# A nanobody interface on an archaeal acetyltransferase

The target was an acetyltransferase from Candidatus Methanofastidiosum methylthiophilus, possibly one domain of the full protein. Its site spanned a charged helical edge, neighbouring strands and a patch of aromatic side chains.

Target sequence: MEIVKATKSHAIELSALLKGLDTEEYSFSKVEKITPLIEEGNYYIAIDEGKIVGAIGLLIVEESCEIDALITSKKGVGKALIDFTVELCKNEHVKKLWCWSLKRYNAIGFYDKMGFKEQFLLEKHWCGEDCYIFGRVIE

Starting nanobody: QVQLVESGGGLVQAEGSLRLSCLVSGDTFELRTLGWYRQAPGKQREFVARINIPGFTFYADSVRGRFTISKDNSKKTLYLQMGSLQPEDTAVYYCRLYSLGGYWGQGTQVTVSS

Backbone model:
């Protein structure tokens, strides 16, 4: 398994994976919407046996890294993407990694295991759904 | 093509209020973090506020409690409600759509007289 920066050639396959993040109100996956993000280097993808098995979208601003998307289709890929992101933050001298997740994604156990000790529930925050913020300091 | 157009600037007396708007076209507004920056004459551009995809807000210490950032995904519009304005808030205010290099508007002038 290999983690690489997404390029335009990955857009269709990445779109198919990202559909798991879509809500009734918003699409996070449409090719025309994600292509600018891909071209700007915002996405990293995990490739296993020639297939995309995970993706992570990142934004680094004001000395912190926000995870804007994280989705996987294979066990263990989420940890690999987070570990990659932690090393990227260290190399970029970024001291904070954080994200948001809809409560119904049931991700609290995952982020807890990944060392995201800051956890805040915001009720009805996103189109009437509960949302978590998860945060972790990078040494 | 991405375009950001600010409006709502002007001349206002100290302690007054203004609301800035930024209309975004040609991009996936709802999939982006958005923000406001400002540049006073002779100074570097500085961060004012940002709002991320689910609506979490971040503020510079100098404006916290006085300014409110918000957005309307259906109108593709970012707002900055500015209250308790002081002469030190005089600047050109820029809308930003966050990306690796960032997309910027042309700016709108805010002038606060004493």
């Amino acid at each position: 398994m290999e983690i690489v920066k997404a390029t335009k050639s990955h857009a269709i396959e990445l779109s198919a994976l990202l559909k798991g993040l879509d809500t009734e109100e918003y699409s996070f996956s449409k090719v025309e919407k994600i292509t600018p993000l891909i071209e700007e280097g915002n996405y990293y993808i995990a490739i296993d046996e020639g297939k995309i098995v995970g993706a992570i979208g990142l934004l680094i601003v004001e000395e912190s890294c926000e995870i804007d998307a994280l989705i996987t289709s294979k066990k263990g890929v989420g940890k690999a993407l987070i570990d990659f992101t932690v090393e990227l933050c260290k190399n970029e001298h970024v001291k904070k990694l954080w994200c948001w997740s809809l409560k119904r994604y049931n991700a609290i156990g995952f982020y807890d295991k990944m060392g995201f000790k800051e956890q805040f529930l915001l009720e009805k925050h996103w189109c009437g759904e509960d949302c978590y913020i998860f945060g972790r300091v990078i040494e | 093509q991405v375009q950001l157009v600010e409006s709502g600037g002007g001349l206002v007396q100290a302690e007054g209020s203004l609301r800035l708007s930024c209309l975004v076209s040609g991009d996936t507004f709802e999939l982006r973090t958005l923000g406001w920056y400002r540049q006073a004459p002779g100074k570097q551009r500085e961060f004012v506020a940002r709002i991320n995809i689910p609506g979490f807000t971040f503020y510079a210490d100098s404006v916290r409690g006085r300014f409110t950032i918000s957005k309307d995904n259906s109108k593709k519009t970012l707002y900055l409600q500015m209250g308790s304005l002081q002469p030190e808030d005089t600047a050109v205010y820029y809308c930003r759509l966050y990306s690796l290099g960032g997309y910027w508007g042309q700016g709108t002038q805010v002038t606060v007289s004493s």

All structures and changes in binding were computed, and none was checked by experiment. Residues were numbered sequentially along each chain, without an antibody numbering scheme. Each mutant was made from and compared with the template, the best design so far. Replacements always refer to the binder.

## Contacts across the CDR loops

The first mutant combined R to P at position 32, N to I at 52, F to G at 58 and S to Q at 99. R32 had formed a salt bridge with target E40, which S99 also touched; N52 had hydrogen-bonded to target E66, and F58 had rested on target W98. After these replacements, predicted affinity was lower. No reliable pose emerged, perhaps because polar and aromatic contacts were removed together.

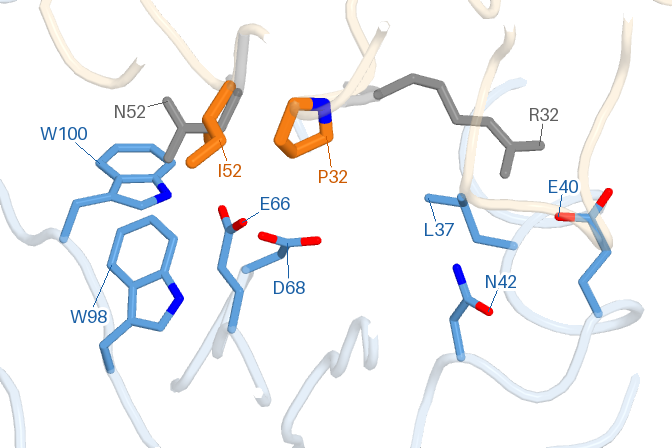
N to I at 52 and R to P at 32, overlaid on the template pose near target E40, E66 and W98, with old side chains gray, new ones orange and target residues blue. Only one of the repeated predictions is pictured each time, with dashes for its possible hydrogen bonds; the discussion ignores those that don't recur across predictions.

E to W at position 30 was paired with P to M at 54. E30 had made a salt bridge with target K33, while P54 had lain against target W100 and W126. The modelled interaction suffered, and the binder's placement was uncertain. Losing either the charge pair or proline's rigidity could have been responsible.

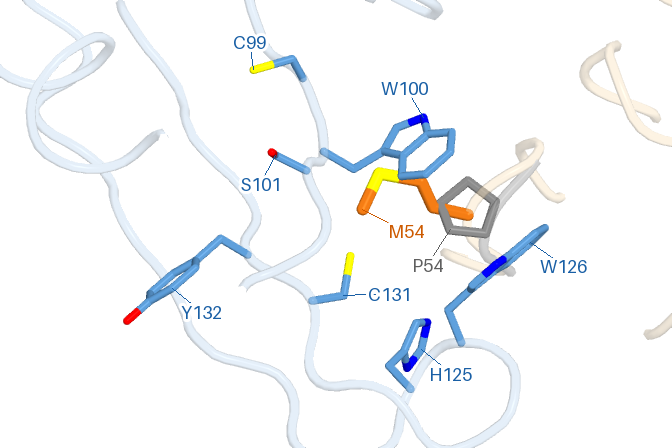
P to M at 54, overlaid on the template pose near target W100, H125 and W126.

L to R at position 31 altered a side chain that had packed against target F28 and K33. This mutant was predicted to bind worse and had no dependable pose. Arginine probably suited the spot poorly, bringing positive charge beside a lysine and a nonpolar ring.

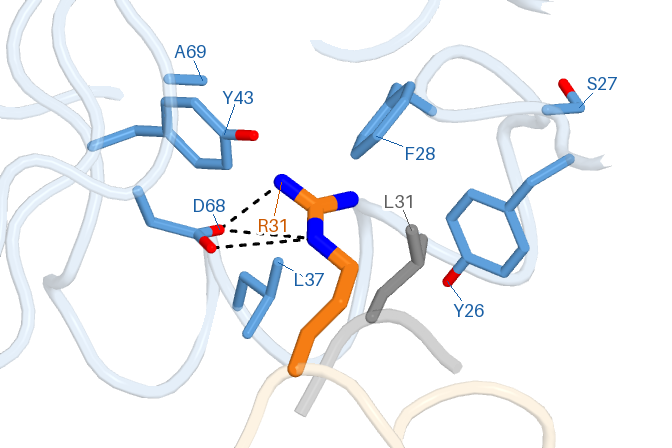
L to R at 31, with target Y26, F28 and L37.

## CDR3, the acidic edge and surrounding contacts

Y to L at position 98 accompanied L to N at 100. Y98 had contacted target L59 and V61, and L100 had leaned on target E40. Predicted affinity was higher, and this mutant became the template. L98 kept both hydrophobic partners, N100 hydrogen-bonded to the backbone of target E40 and G41, and binder S99 gained a hydrogen bond to E40. An amide plausibly matched this polar edge better than leucine, although neither replacement was tested alone.

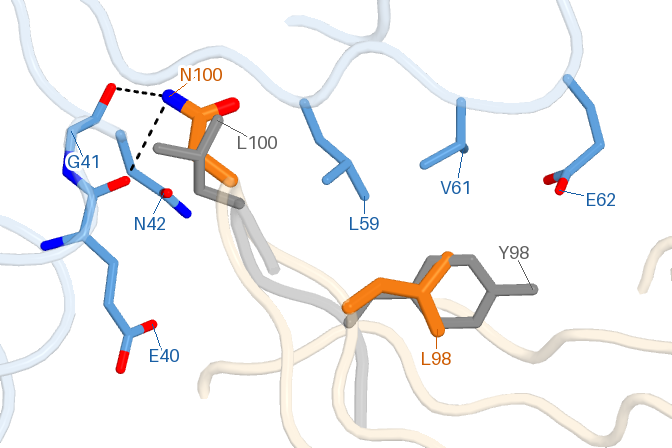
Y to L at 98 and L to N at 100, with target E40, G41, L59 and V61.

Another mutant carried T to I at position 28, P to A at 54, L to Y at 98 and N to F at 100. T28 had touched target K33 and P36, P54 the target's W100 and W126, L98 its L59 and V61, and N100 its backbone. The computed interaction suffered greatly, with no settled pose. Phenylalanine could not reproduce the amide's hydrogen bonds, one possible cause among several.

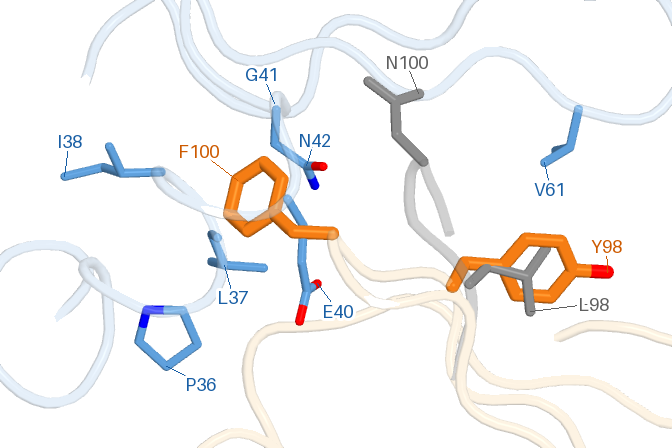
N to F at 100 and L to Y at 98, overlaid on the template pose near target E40, G41 and V61.

E to Y at position 30, L to F at 31, I to Y at 53 and P to L at 54 were made together. The old residues had met target K33 (from E30), F28 and L37 (from L31), and W100 (from I53 and P54). The mutant was expected to bind far worse and could not be placed reliably. Several added rings may have crowded the interface.

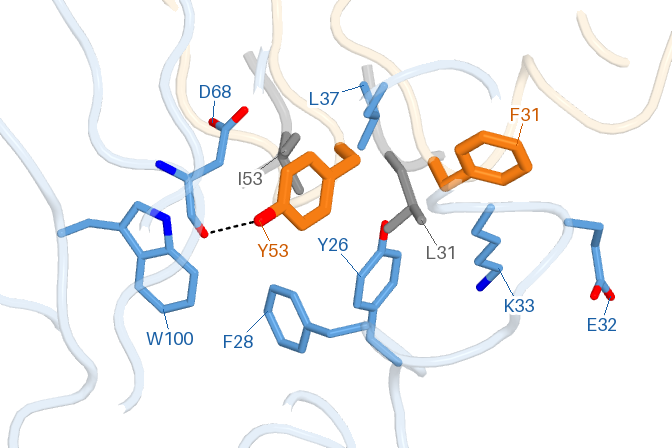
I to Y at 53 and L to F at 31, with target F28, K33, D68 and W100.

D to Y at position 27 was joined by I to L at 53, P to K at 54 and F to M at 58. D27 had only grazed target E32 and P36, whereas the others had packed on target W100 or, for F58, W98. Predicted affinity fell sharply, and no clear pose remained. Disturbed packing on the tryptophans was a plausible explanation.

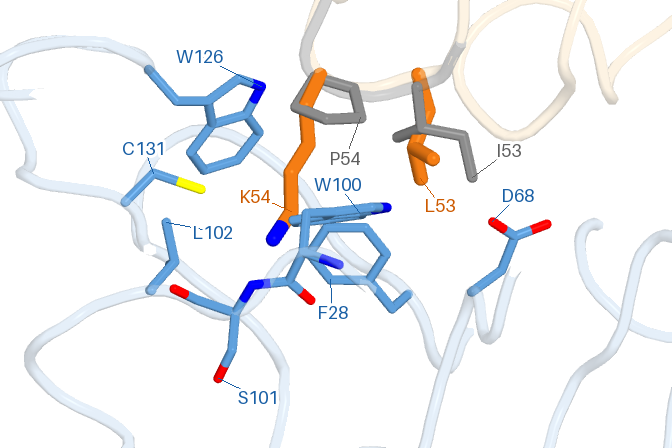
I to L at 53 and P to K at 54, overlaid on the template pose near target D68, W100 and W126.

The next set comprised D to R at position 27, I to Y at 53, F to S at 58 and S to Y at 99. D27 had been peripheral, I53 had touched target D68 and W100, F58 target W98, and S99 had hydrogen-bonded to target E40. The modelled interaction suffered badly, leaving the pose unresolved. Tyrosine may have been too large for serine's place, though its effect was not isolated.

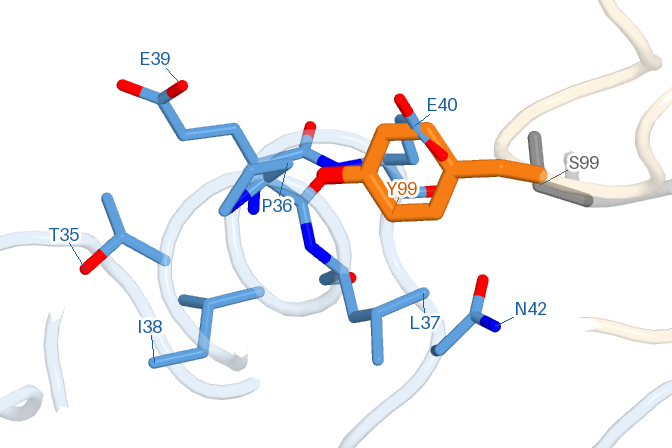
S to Y at 99, overlaid on the template pose near target L37, E39 and E40.

R to Q at position 32, T to D at 33, S to T at 99 and Y to N at 103 followed. T33 had packed on target L59, and the other residues had all engaged target E40. This mutant was predicted to bind much worse, without a trustworthy pose. Removing a positive charge and adding a negative one probably sat badly with this acidic surface.

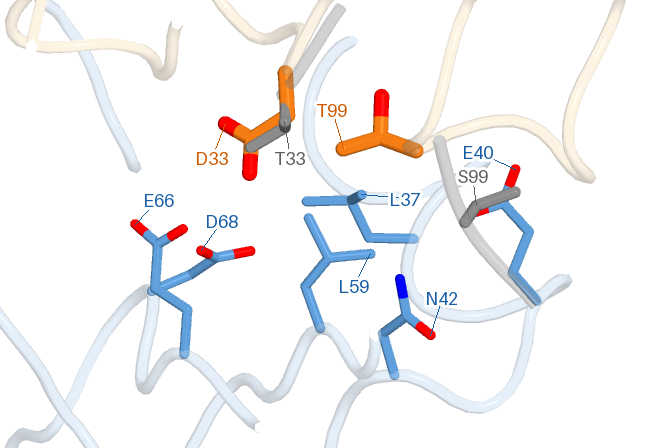
S to T at 99 and T to D at 33, with target E40, L59 and E66.

N to D at position 100 changed only the amide that had bonded to the backbone of target E40 and G41. Afterwards, predicted affinity was far lower, and no convincing pose was found. Aspartate has nearly the same shape, so the likely causes were its inability to donate a hydrogen bond and repulsion from E40.

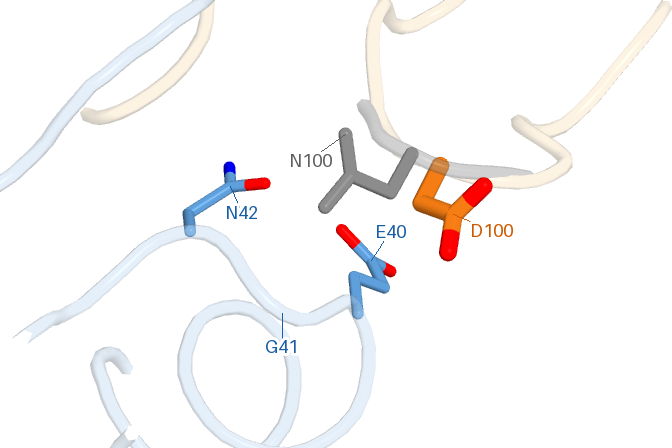
N to D at 100, with target E40, G41 and N42.

D to L at position 27 and R to W at 32 were combined with L to R at 98 and N to R at 100. D27 had scarcely met the target, R32 and N100 had engaged target E40, and L98 target L59 and V61. The computed interaction suffered severely, and the pose was indeterminate. Added positive charge apparently could not make up for the specific contacts given up.

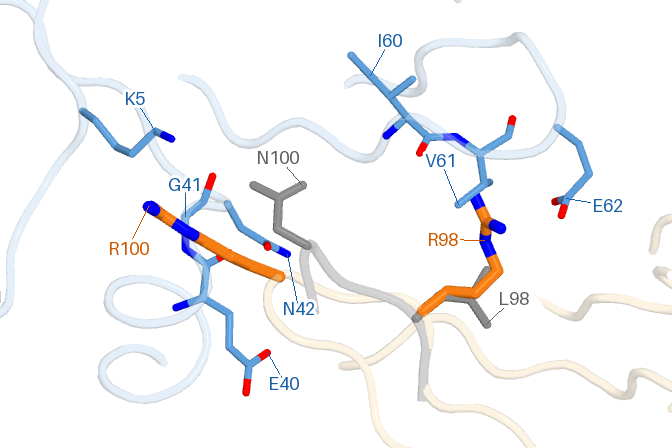
N to R at 100 and L to R at 98, overlaid on the template pose near target E40, V61 and E62.

## CDR2 and the aromatic patch

G to V at position 55 was paired with F to I at 56. G55 had made no steady contact, while F56 had packed on target W100, L122, H125, C131 and I133. The mutant was predicted to bind about as well, and the template was retained. V55 made a backbone hydrogen bond to target H125, and I56 lay against target W98, L122 and I133. Binder N100 gained a bond to target N42, while I53 left target D68, so gains and losses may have cancelled.

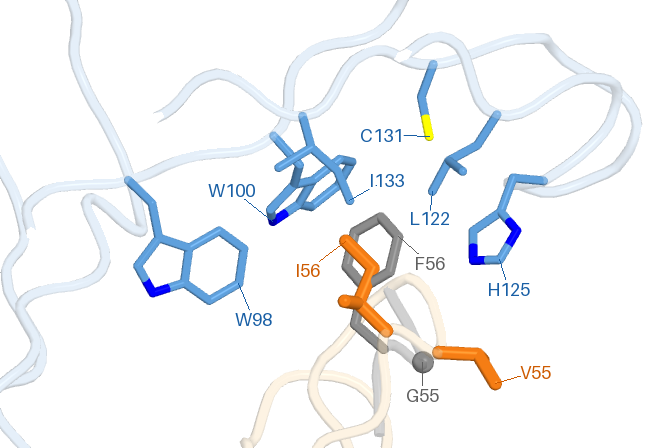
F to I at 56 and G to V at 55, with target W98, L122, H125 and I133.

A further mutant carried L to V at position 31, P to N at 54, F to W at 56 and Y to K at 103. L31 had touched target F28, P54 and F56 target W100, and Y103 had hydrogen-bonded to target E40. Predicted affinity dropped steeply, with no reliable placement. Contacts in every CDR changed at once, so the cause could not be assigned.

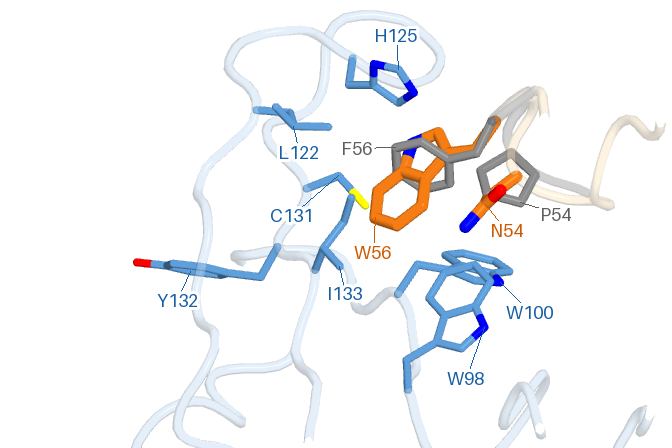
F to W at 56 and P to N at 54, overlaid on the template pose near target W100, L122 and H125.

E to D at position 30, L to I at 31, F to I at 56 and G to K at 101 were then introduced. E30 had paired with target K33, L31 had packed on target F28, K33 and L37, F56 had sat among target W100, L122 and H125, and G101 had lacked a steady partner. The modelled interaction benefited, making this the template. D30 and I31 preserved their predecessors' contacts, I56 met target L122, H125 and I133, and K101 reached target E40. Binder N100 also bonded to the backbone of target I60. Lysine beside an acid, or the branched side chains, may have helped, but these results did not separate them.

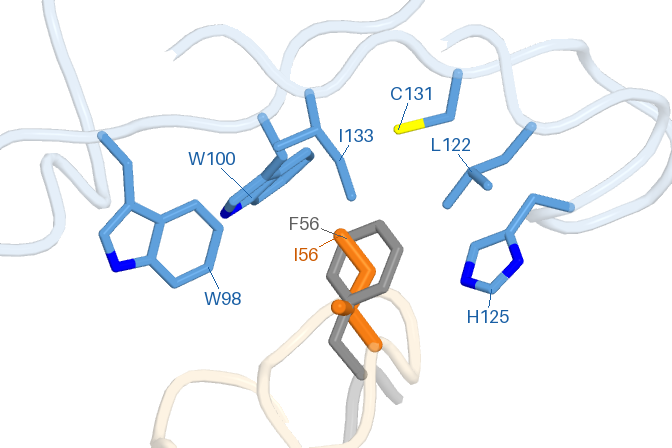
F to I at 56, with target W100, L122, H125 and I133.

N to Y at position 52 replaced a residue that had hydrogen-bonded to target E66. The mutant was predicted to bind better and became the template. Y52 packed on target W98 and W100, suggesting that an aromatic ring was worth more here than the polar bond. Binder R96 gained a salt bridge with target E62, and N100 reached target N42 and L59, while CDR1 lost some packing on target Y26 and L37.

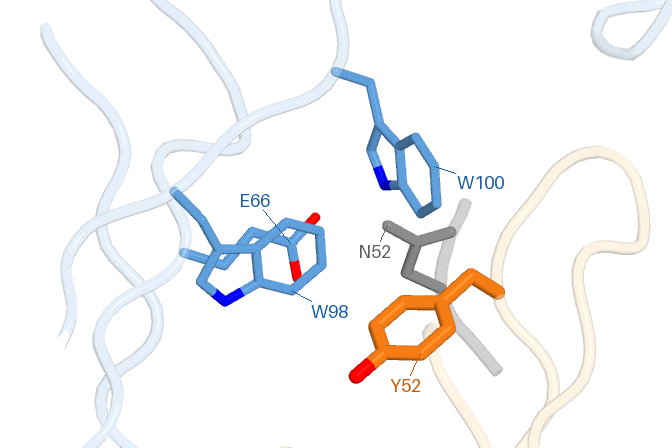
N to Y at 52, with target E66, W98 and W100.

## CDR1 and CDR2 around target F28 and H125

I to L at position 31 accompanied G to V at 55. I31 had packed on target F28 and K33, and G55 had no regular partner. After these replacements, predicted affinity was far lower. L31 kept the same partners and V55 bonded through its backbone to target H125. Other contacts shifted both ways, including the loss of binder I53 from target W126 and N100 from target L59, without clearly explaining the decline.

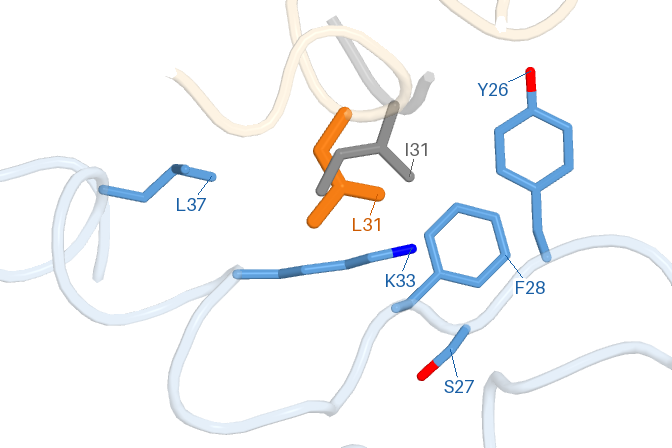
I to L at 31, with target F28, K33 and L37.

P to Y at position 54 was paired with L to N at 98. In this template, P54 had packed on target Y26 and W126, while L98 had only brushed target L59. The computed interaction suffered heavily, and no firm pose emerged. Tyrosine may have crowded the target's rings or loosened the loop, though the other replacement could also have contributed.

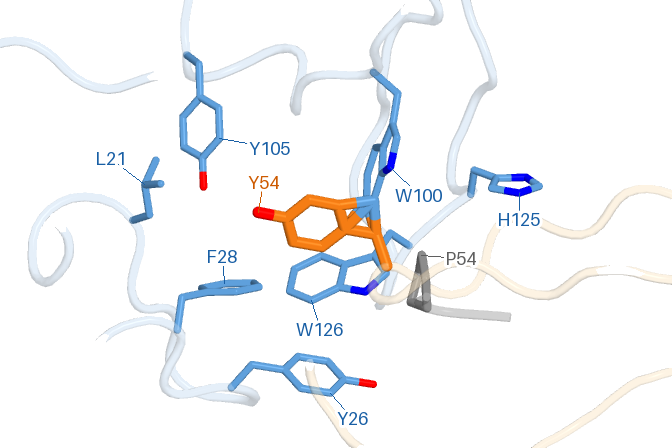
P to Y at 54, with target Y26, W100 and W126.

I to L at position 31 was also made alone, again altering the contact with target F28 and K33. This mutant was predicted to bind far worse, so the replacement needed no help from V55 to cause a large loss. L31 kept both partners, binder N100 again left target L59, and some packing was gained elsewhere. The contacts did not explain the size of the effect; since earlier templates had carried leucine, the preference may have depended on the surrounding sequence.

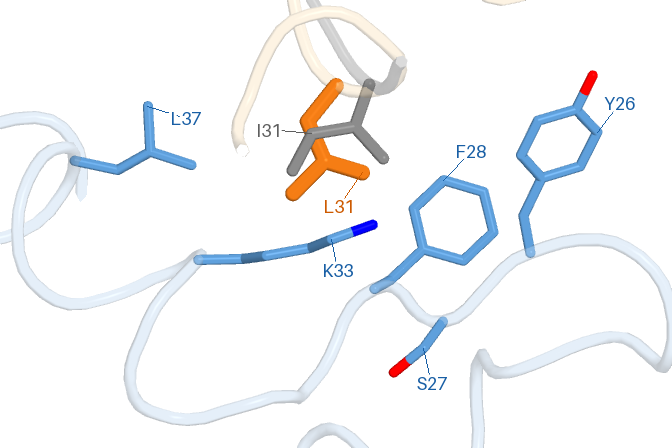
I to L at 31, with target Y26, F28 and K33.

## The interface as a whole

The best design was the mutant that introduced Y52. It carried D30, I31, Y52, I56, L98, N100 and K101, and was predicted to bind far better than the starting nanobody, with moderate confidence in its modelled interface.

Final sequence: QVQLVESGGGLVQAEGSLRLSCLVSGDTFDIRTLGWYRQAPGKQREFVARIYIPGITFYADSVRGRFTISKDNSKKTLYLQMGSLQPEDTAVYYCRLLSNKGYWGQGTQVTVSS

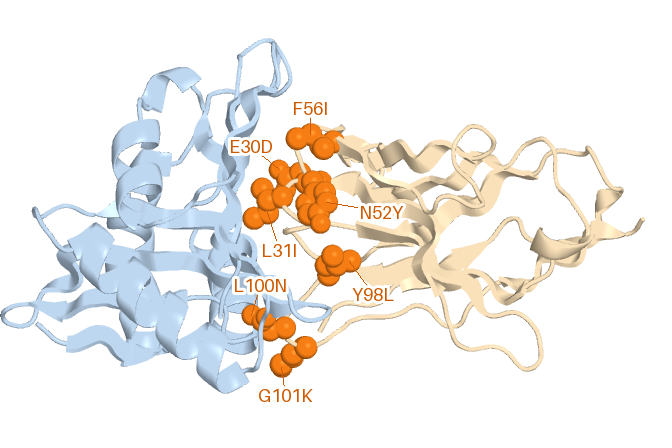
The final complex, with the target pale blue, the binder pale orange and side chains that differ from the start as orange spheres.

The predictions favored a binder that met the target's aromatic patch with a ring at position 52, against W98 and W100, supported by compact hydrophobic residues at 53, 54 and 56. In CDR1 they favored isoleucine at 31 against target F28, beside an acid at 30 paired with target K33. Binder R32, S99, K101 and Y103 surrounded target E40 with positive charges and hydroxyl groups, while Y37, R50 and R96 did likewise for target E62. Position 100 was best served by a neutral amide bonding to the target's backbone and N42.

The clearest choices to avoid were aspartate at 100, arginine at 31 and, in the final context, leucine at 31. Every mutant that replaced P54 or R32 also had lower predicted affinity, but always alongside other replacements, so the case for keeping them was less certain.